# Mutating a minibinder against a Streptomyces DUF2188 protein

The target is a DUF2188 domain-containing protein from Streptomyces.

Target sequence: MRVNKYAVTLDNGDVIRTSGTRNEAHARQIIEQHIKDGTSAQSAGRPSADSTDERCAGRTIDSIQLVERGRWG

Starting binder: QSSSYGAIIDIDKERKIIVIRLFDGKKPLSLFKRKLLKIIRIPLSRYPAKDSESYVRIAKRLARKLGVRLNQVIINFLGGKESEIFNFQ

Modelled complex:
């Protein structure tokens, strides 16, 4: 199994890098969950569970770029 | 069922501290299902790390002491525009 590193850029220019990620869809799934969790916490007036949720709250994904291909594992 | 464990590492250059939180759970699990297992604060000067993998190794060492295996590590550089997410397995 090959795992890669992606750079996920948010609509405000912030970048979240994901390592150990199978493909772009996997990277998108991870970040979309952070957006969902951060947005949910913000809407409910709850503290974010982590700084990445806080960063992602209310955001959308601008782009996903493969930045490093892994080896076959 | 089989547990997924995760670590969140906040690197605070202004306060010169690294905060490591270990959780029973990782993304994409619900926030309400994750339980904080341990929190450790380390002076940044102790680990003038050159890359994120150094911090990942610290989190893995801590997890090993607790008898758990990490499936994910999230690294946040506070005050910056970046985070890193490491998935294992």
């Amino acid at each position: 199994m090959r795992v890669n590193k992606y750079a996920v850029t948010l609509d405000n220019g912030d970048v979240i890098r994901t390592s150990g990620t199978r493909n772009e869809a996997h990277a998108r799934q991870i970040i979309e969950q952070h957006i969902k969790d951060g947005t949910s916490a913000q809407s409910a007036g709850r503290p974010s569970a982590d700084s990445t949720d806080e960063r992602c709250a209310g955001r959308t994904i601008d782009s996903i770029q493969l930045v490093e291909r892994g080896r076959w594992g | 069922q089989s547990s997924s464990y995760g670590a969140i590492i906040d690197i605070d250059k202004e306060r010169k501290i690294i905060v490591i939180r270990l959780f029973d759970g990782k993304k994409p699990l619900s926030l309400f299902k994750r339980k904080l297992l341990k929190i450790i604060r380390i002076p940044l000067s102790r680990y003038p790390a050159k890359d994120s993998e150094s911090y990942v190794r610290i989190a893995k060492r801590l997890a090993r002491k607790l008898g758990v295996r990490l499936n994910q590590v999230i690294i946040n550089f506070l005050g910056g525009k970046e985070s890193e997410i490491f998935n294992f397995q």

Every structure and binding outcome here is computed rather than measured.

## The binder's sixth strand and its surroundings

Q: If we mutate binder phenylalanine 86 to methionine, do we lose predicted affinity?

A: Yes, predicted affinity falls sharply. Phe86, on the binder's sixth strand, rests against target Ser19, whereas the mutant has no reliable pose. A flat ring may suit this spot better than a flexible chain.

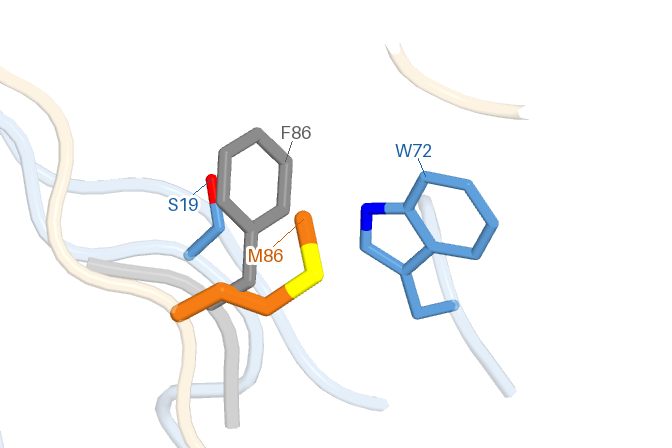
Phenylalanine 86 (gray) to methionine (orange), with target Ser19 and Trp72 (blue). The close-ups each come from a single predicted structure, whose polar contacts are dashed; some don't hold up in repeat predictions, and the text doesn't count them.

Q: Does leucine 22 to isoleucine clear the bar set by the parent, our best design so far?

A: Yes, it far surpasses it in predicted binding and becomes the parent. Neither side chain, on the second strand, steadily touches the target. Binder Asn76 switches its hydrogen bond from target Thr52 to Arg55, but that hardly explains so large a gain.

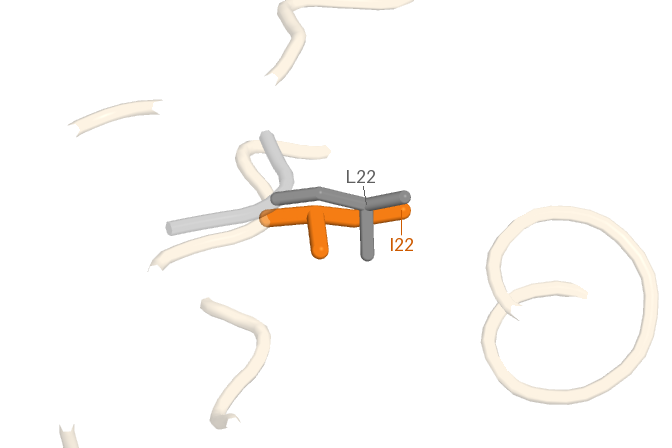
Leucine 22 to isoleucine, with no target residue close enough to draw.

Q: Does isoleucine 8 to threonine with serine 83 to alanine favour or disfavour predicted binding?

A: It strongly disfavours predicted binding, leaving no dependable pose. In the parent, Ile8 lies against target Asp50, and Ser83 pairs its backbone with target Val15 and Arg17. Either mutation could be responsible.

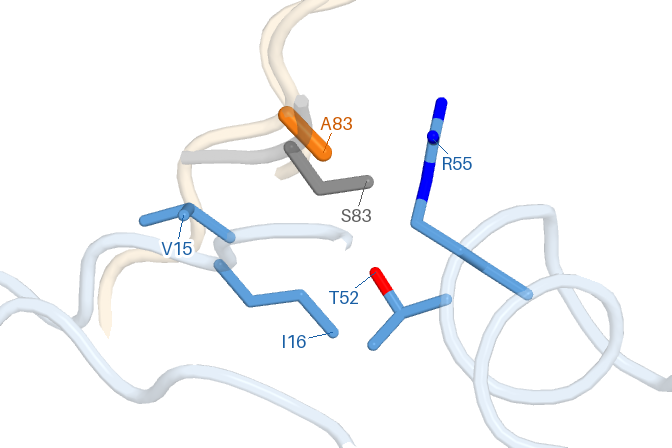
Serine 83 to alanine, with target Val15, Ile16, Thr52 and Arg55.

Q: Does leucine 31 to phenylalanine with isoleucine 85 to arginine impair modelled binding?

A: Yes, modelled binding is badly impaired and the pose becomes uncertain. Binder Leu31 only grazes the target, while Ile85 nestles against target Ile16 and Thr18. A charge probably suits that greasy spot poorly, though this step does not isolate it.

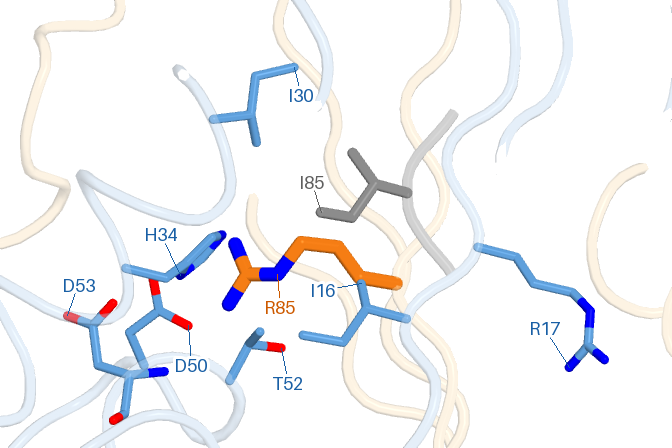
Isoleucine 85 to arginine, laid onto the parent's pose, with target Ile16, Ile30 and His34.

Q: Do we lose predicted affinity with phenylalanine 23 to tyrosine, isoleucine 74 to leucine and phenylalanine 86 to histidine?

A: No, predicted affinity rises, and all three carry forward. Binder His86 keeps a ring and adds a hydrogen bond to target Ser19, a plausible contributor. Binder Tyr23 and Leu74 make little contact, while Ile85 trades target Thr18 for Ile30.

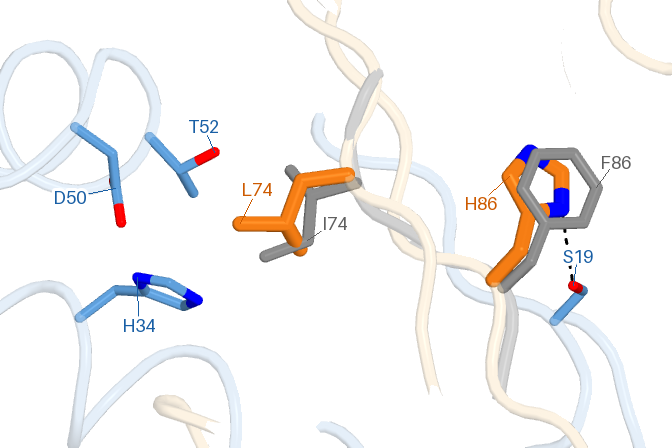
Isoleucine 74 to leucine and phenylalanine 86 to histidine, with target Ser19, His34, Asp50 and Thr52.

Q: Does a variant with arginine 34 to methionine, serine 83 to methionine and glutamate 84 to tryptophan measure up to the parent?

A: No, its predicted binding falls far short. Binder Met83 and Trp84 add packing, but the Arg34 salt bridge to target Asp50 and the Ser83 hydrogen bond to target Arg55 disappear. Extra bulk apparently fails to compensate.

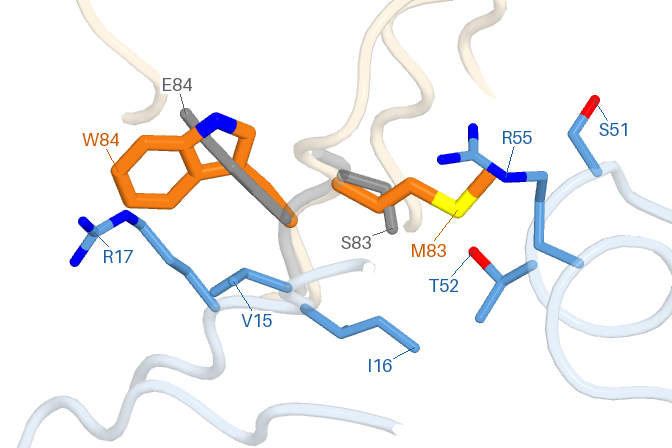
Serine 83 to methionine and glutamate 84 to tryptophan, with target Ile16, Arg17, Thr52 and Arg55.

Q: Is predicted binding favoured or disfavoured by proline 28 to alanine with histidine 86 to glutamate?

A: The prediction strongly disfavours the pair. Binder Glu86 touches target Ser19 without the hydrogen bond, and binder position 28 loses its faint contact with target Gln33. The pose shifts, separating binder Ile85 from target Ile30.

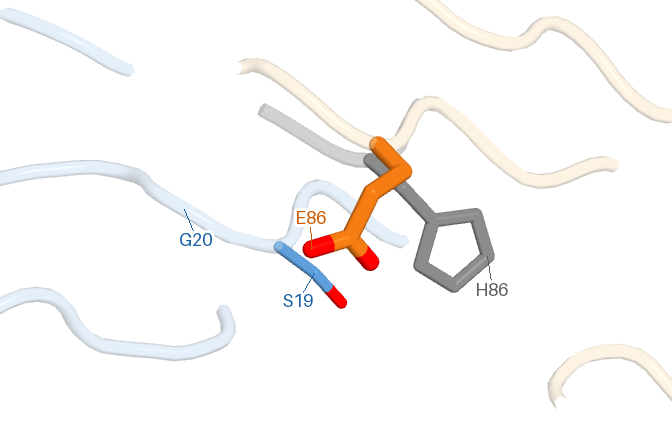
Histidine 86 to glutamate, with target Ser19 and Gly20.

## The loops and the strand beside them

Q: Does leucine 29 to arginine with lysine 81 to methionine impair predicted binding?

A: Yes, predicted binding weakens. Binder position 29 still has no steady contact, and Met81 keeps its backbone pairing with target Val15. However, the pose shifts, and the bonds from binder Arg34 to target Asp50 and from the binder's Glu82 backbone to target Arg55 break, which may explain the decline.

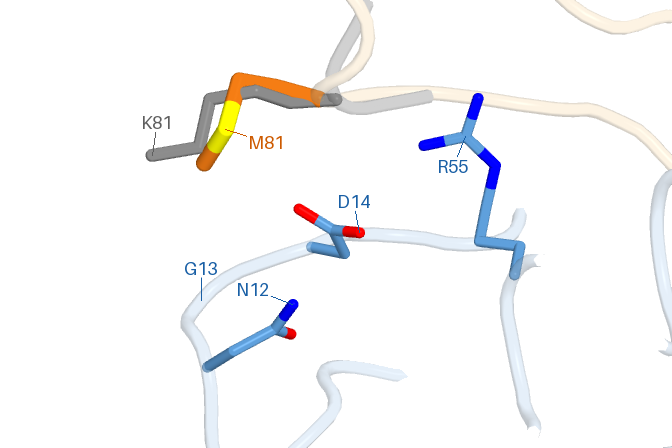
Lysine 81 to methionine, with target Gly13, Asp14 and Arg55.

Q: If we mutate lysine 27 to leucine, arginine 34 to alanine and leucine 78 to lysine, do we lose predicted affinity?

A: Yes, predicted affinity drops steeply and no clear pose emerges. In the parent, Lys27 forms salt bridges with target Asp37 and Asp53, Arg34 pairs with target Asp50, and Leu78 merely brushes target Ser51. Removing positive charges from this acidic patch is a likely cause.

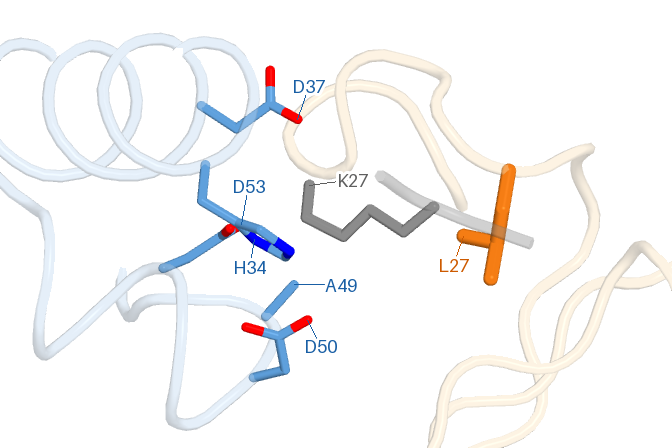
Lysine 27 to leucine, with target His34, Asp37, Asp50 and Asp53.

Q: Does histidine 86 to tyrosine clear the parent's bar?

A: No, its predicted binding falls short. Binder Tyr86 leans on target Ser19 and Trp72 but lacks histidine's hydrogen bond to that serine. The smaller polar ring seems the better fit.

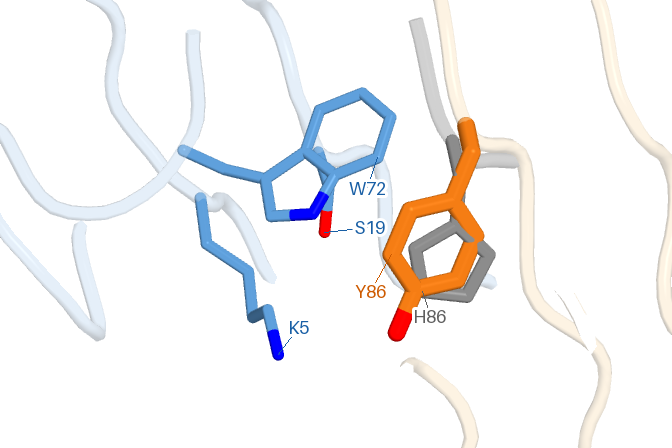
Histidine 86 to tyrosine, with target Lys5, Ser19 and Trp72.

Q: Does leucine 29 to glutamine with glutamate 82 to leucine favour or disfavour predicted binding?

A: Neither; predicted binding is about the same, and the parent stays. Binder Gln29 finds no steady partner. Binder Leu82 replaces a salt bridge to target Arg17 with packing against target Val15 and Arg17, and keeps its backbone bond to target Arg55. The charge appears replaceable.

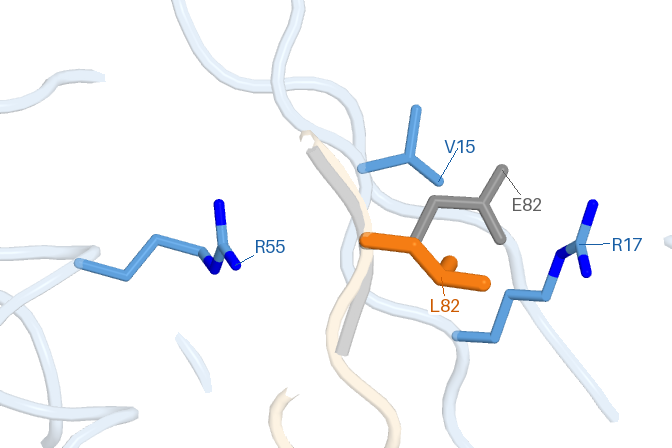
Glutamate 82 to leucine, with target Val15, Arg17 and Arg55.

## Around target Ser51 and Arg55

Q: Do aspartate 10 to alanine, serine 83 to asparagine and glutamate 84 to arginine together impair modelled binding?

A: Yes, modelled binding suffers greatly. Binder Ala10 loses the hydrogen bond to target Ser51, and binder Arg84 sits near target Arg17, probably repelling it. The pose shifts, and despite new salt bridges, backbone pairing with target Val15 comes undone.

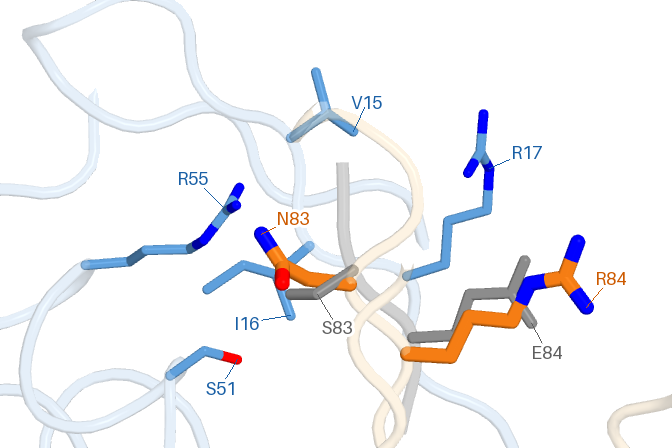
Serine 83 to asparagine and glutamate 84 to arginine, with target Val15, Ile16 and Arg17.

Q: Do we lose predicted affinity with aspartate 10 to asparagine and lysine 13 to leucine?

A: No, we gain predicted affinity, and this becomes the parent. Binder Asn10 bonds to the backbone of target Ser51, while Leu13 has no steady contact. In a shifted pose, binder Asp12 and Arg15 also bond to that serine, and Glu14 pairs with target Arg55, although binder Arg34 loses its salt bridge. Shedding a negative charge near target Asp50 may permit the rearrangement.

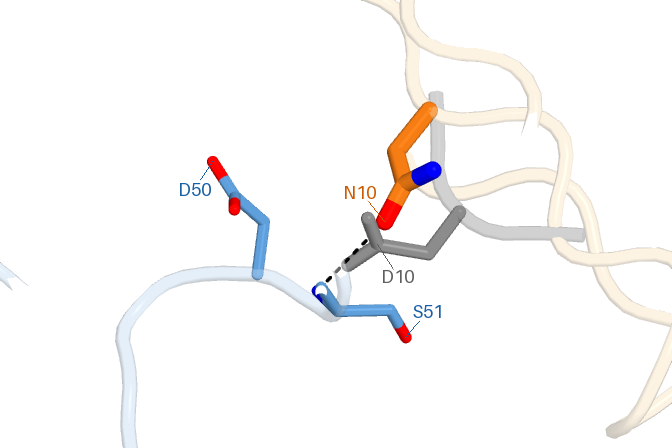
Aspartate 10 to asparagine, the old binder laid onto the new pose, with target Asp50 and Ser51.

Q: Is the aspartate 24 to glutamate variant at least as good as the parent?

A: Yes, it roughly matches it in predicted binding, but is not carried forward. Both side chains are acidic, and neither steadily reaches the target.

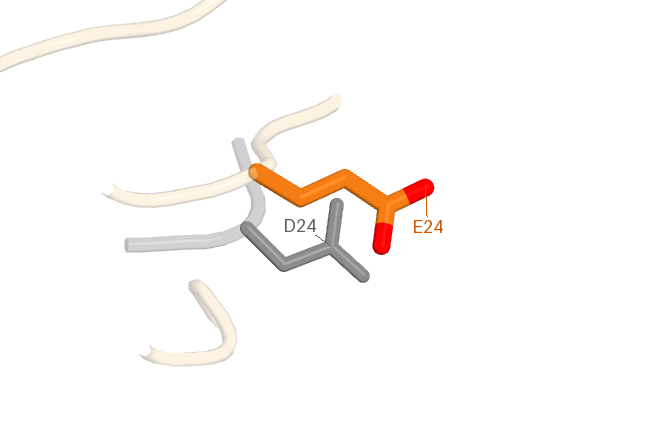
Aspartate 24 to glutamate, with no target residue close enough to draw.

Q: Does arginine 15 to histidine with phenylalanine 77 to alanine favour or disfavour predicted binding?

A: It heavily disfavours predicted binding. In the parent, Arg15 bonds to target Ser51 and forms a salt bridge with target Glu54, while the Phe77 backbone bonds to target Arg55. Neither replacement holds these contacts; histidine presumably lacks the reach and charge.

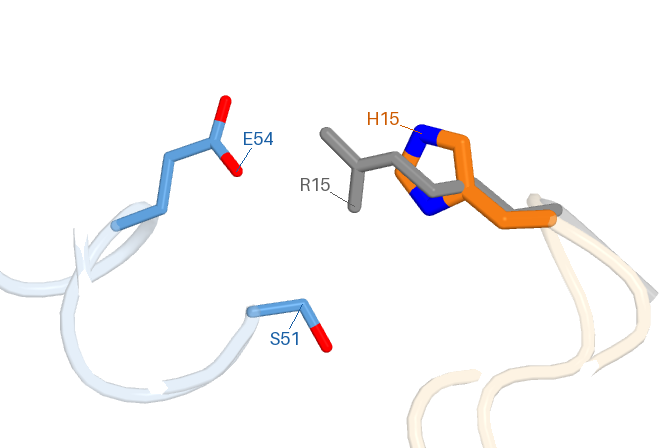
Arginine 15 to histidine, with target Ser51 and Glu54.

Q: Does phenylalanine 77 to histidine impair predicted binding?

A: No, predicted binding is left about intact, and the parent stays. The hydrogen bond to target Arg55 uses the binder's backbone, which either ring seems able to position.

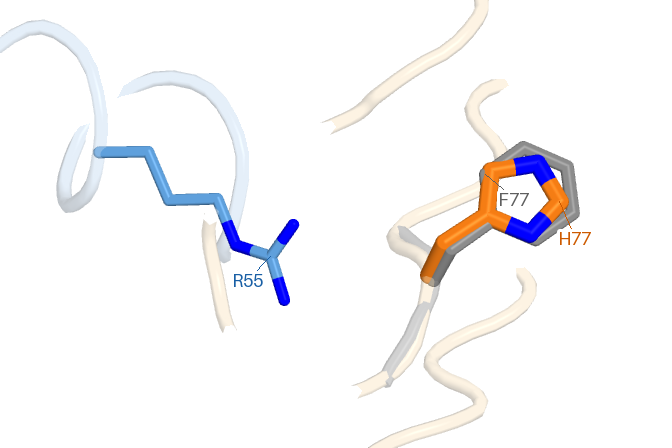
Phenylalanine 77 to histidine, with target Arg55.

## Around target Ile16 and Ile30

Q: If we mutate leucine 74 to phenylalanine and isoleucine 85 to phenylalanine, do we lose predicted affinity?

A: Yes, predicted affinity plunges, with no trustworthy pose. In the parent, Leu74 fits against target His34 and Asp50, and Ile85 against target Ile16 and Ile30. One or both rings probably overcrowd this space.

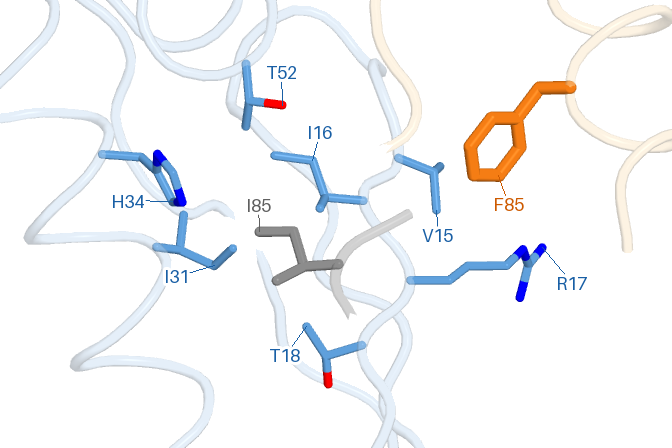
Isoleucine 85 to phenylalanine, laid onto the parent's pose, with target Ile16, Ile31 and His34.

Q: Does aspartate 12 to glycine with isoleucine 85 to valine clear the parent's bar?

A: No, predicted binding falls short. Binder Val85 preserves the backbone pairing but no longer reaches target Ile16 and Ile30. Binder positions 10, 12 and 15 also lose their hydrogen bonds to target Ser51, so either mutation may matter.

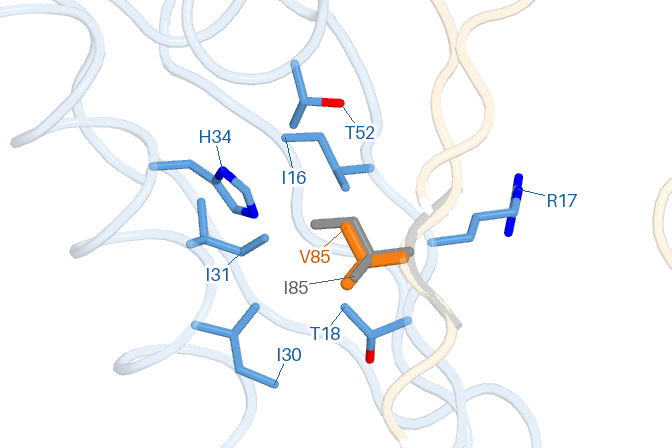
Isoleucine 85 to valine, with target Ile16, Thr18 and Ile30.

## The whole interface

The best design carries Asn10, Leu13, Ile22, Tyr23, Leu74 and His86, and is predicted to bind far better than the starting binder.

Final binder: QSSSYGAIINIDLERKIIVIRIYDGKKPLSLFKRKLLKIIRIPLSRYPAKDSESYVRIAKRLARKLGVRLNQVLINFLGGKESEIHNFQ

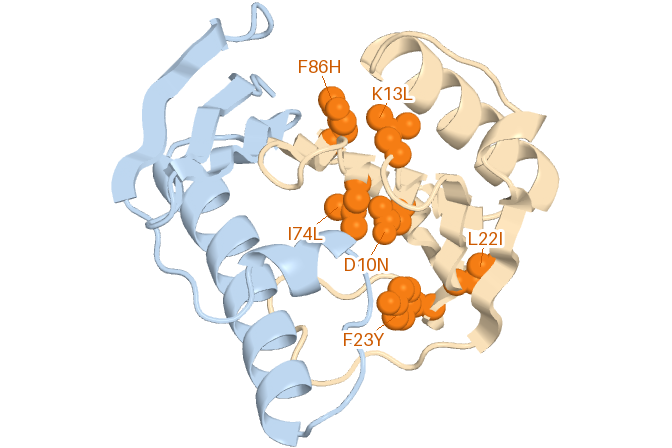
The final complex, target pale blue and binder pale orange, with side chains that differ from the start as orange spheres.

The predictions favour a binder whose backbone at positions 81, 83, 85 and 87 pairs with target Val15, Arg17 and Ser19. Along that stretch they favour a small serine at 83, isoleucine at 85 against target Ile16 and Ile30, and histidine at 86 to bond with target Ser19. Binder positions 77 and 82 hold target Arg55 through their backbones and tolerate some change.

Elsewhere, they favour polar binder residues Asn10, Asp12 and Arg15 around target Ser51, with binder Glu14, Arg15 and Arg21 offering opposite charges to target Arg55, Glu54 and Asp50, respectively. Leucine fits at binder position 74, and isoleucine at 22 helps without steady contact.

They disfavour methionine or tyrosine at binder position 86. Less certainly, because these mutations come in combinations, they argue against replacing binder Ser83 or Arg15, putting a positive charge at 84, or making 85 charged, bulkier or shorter.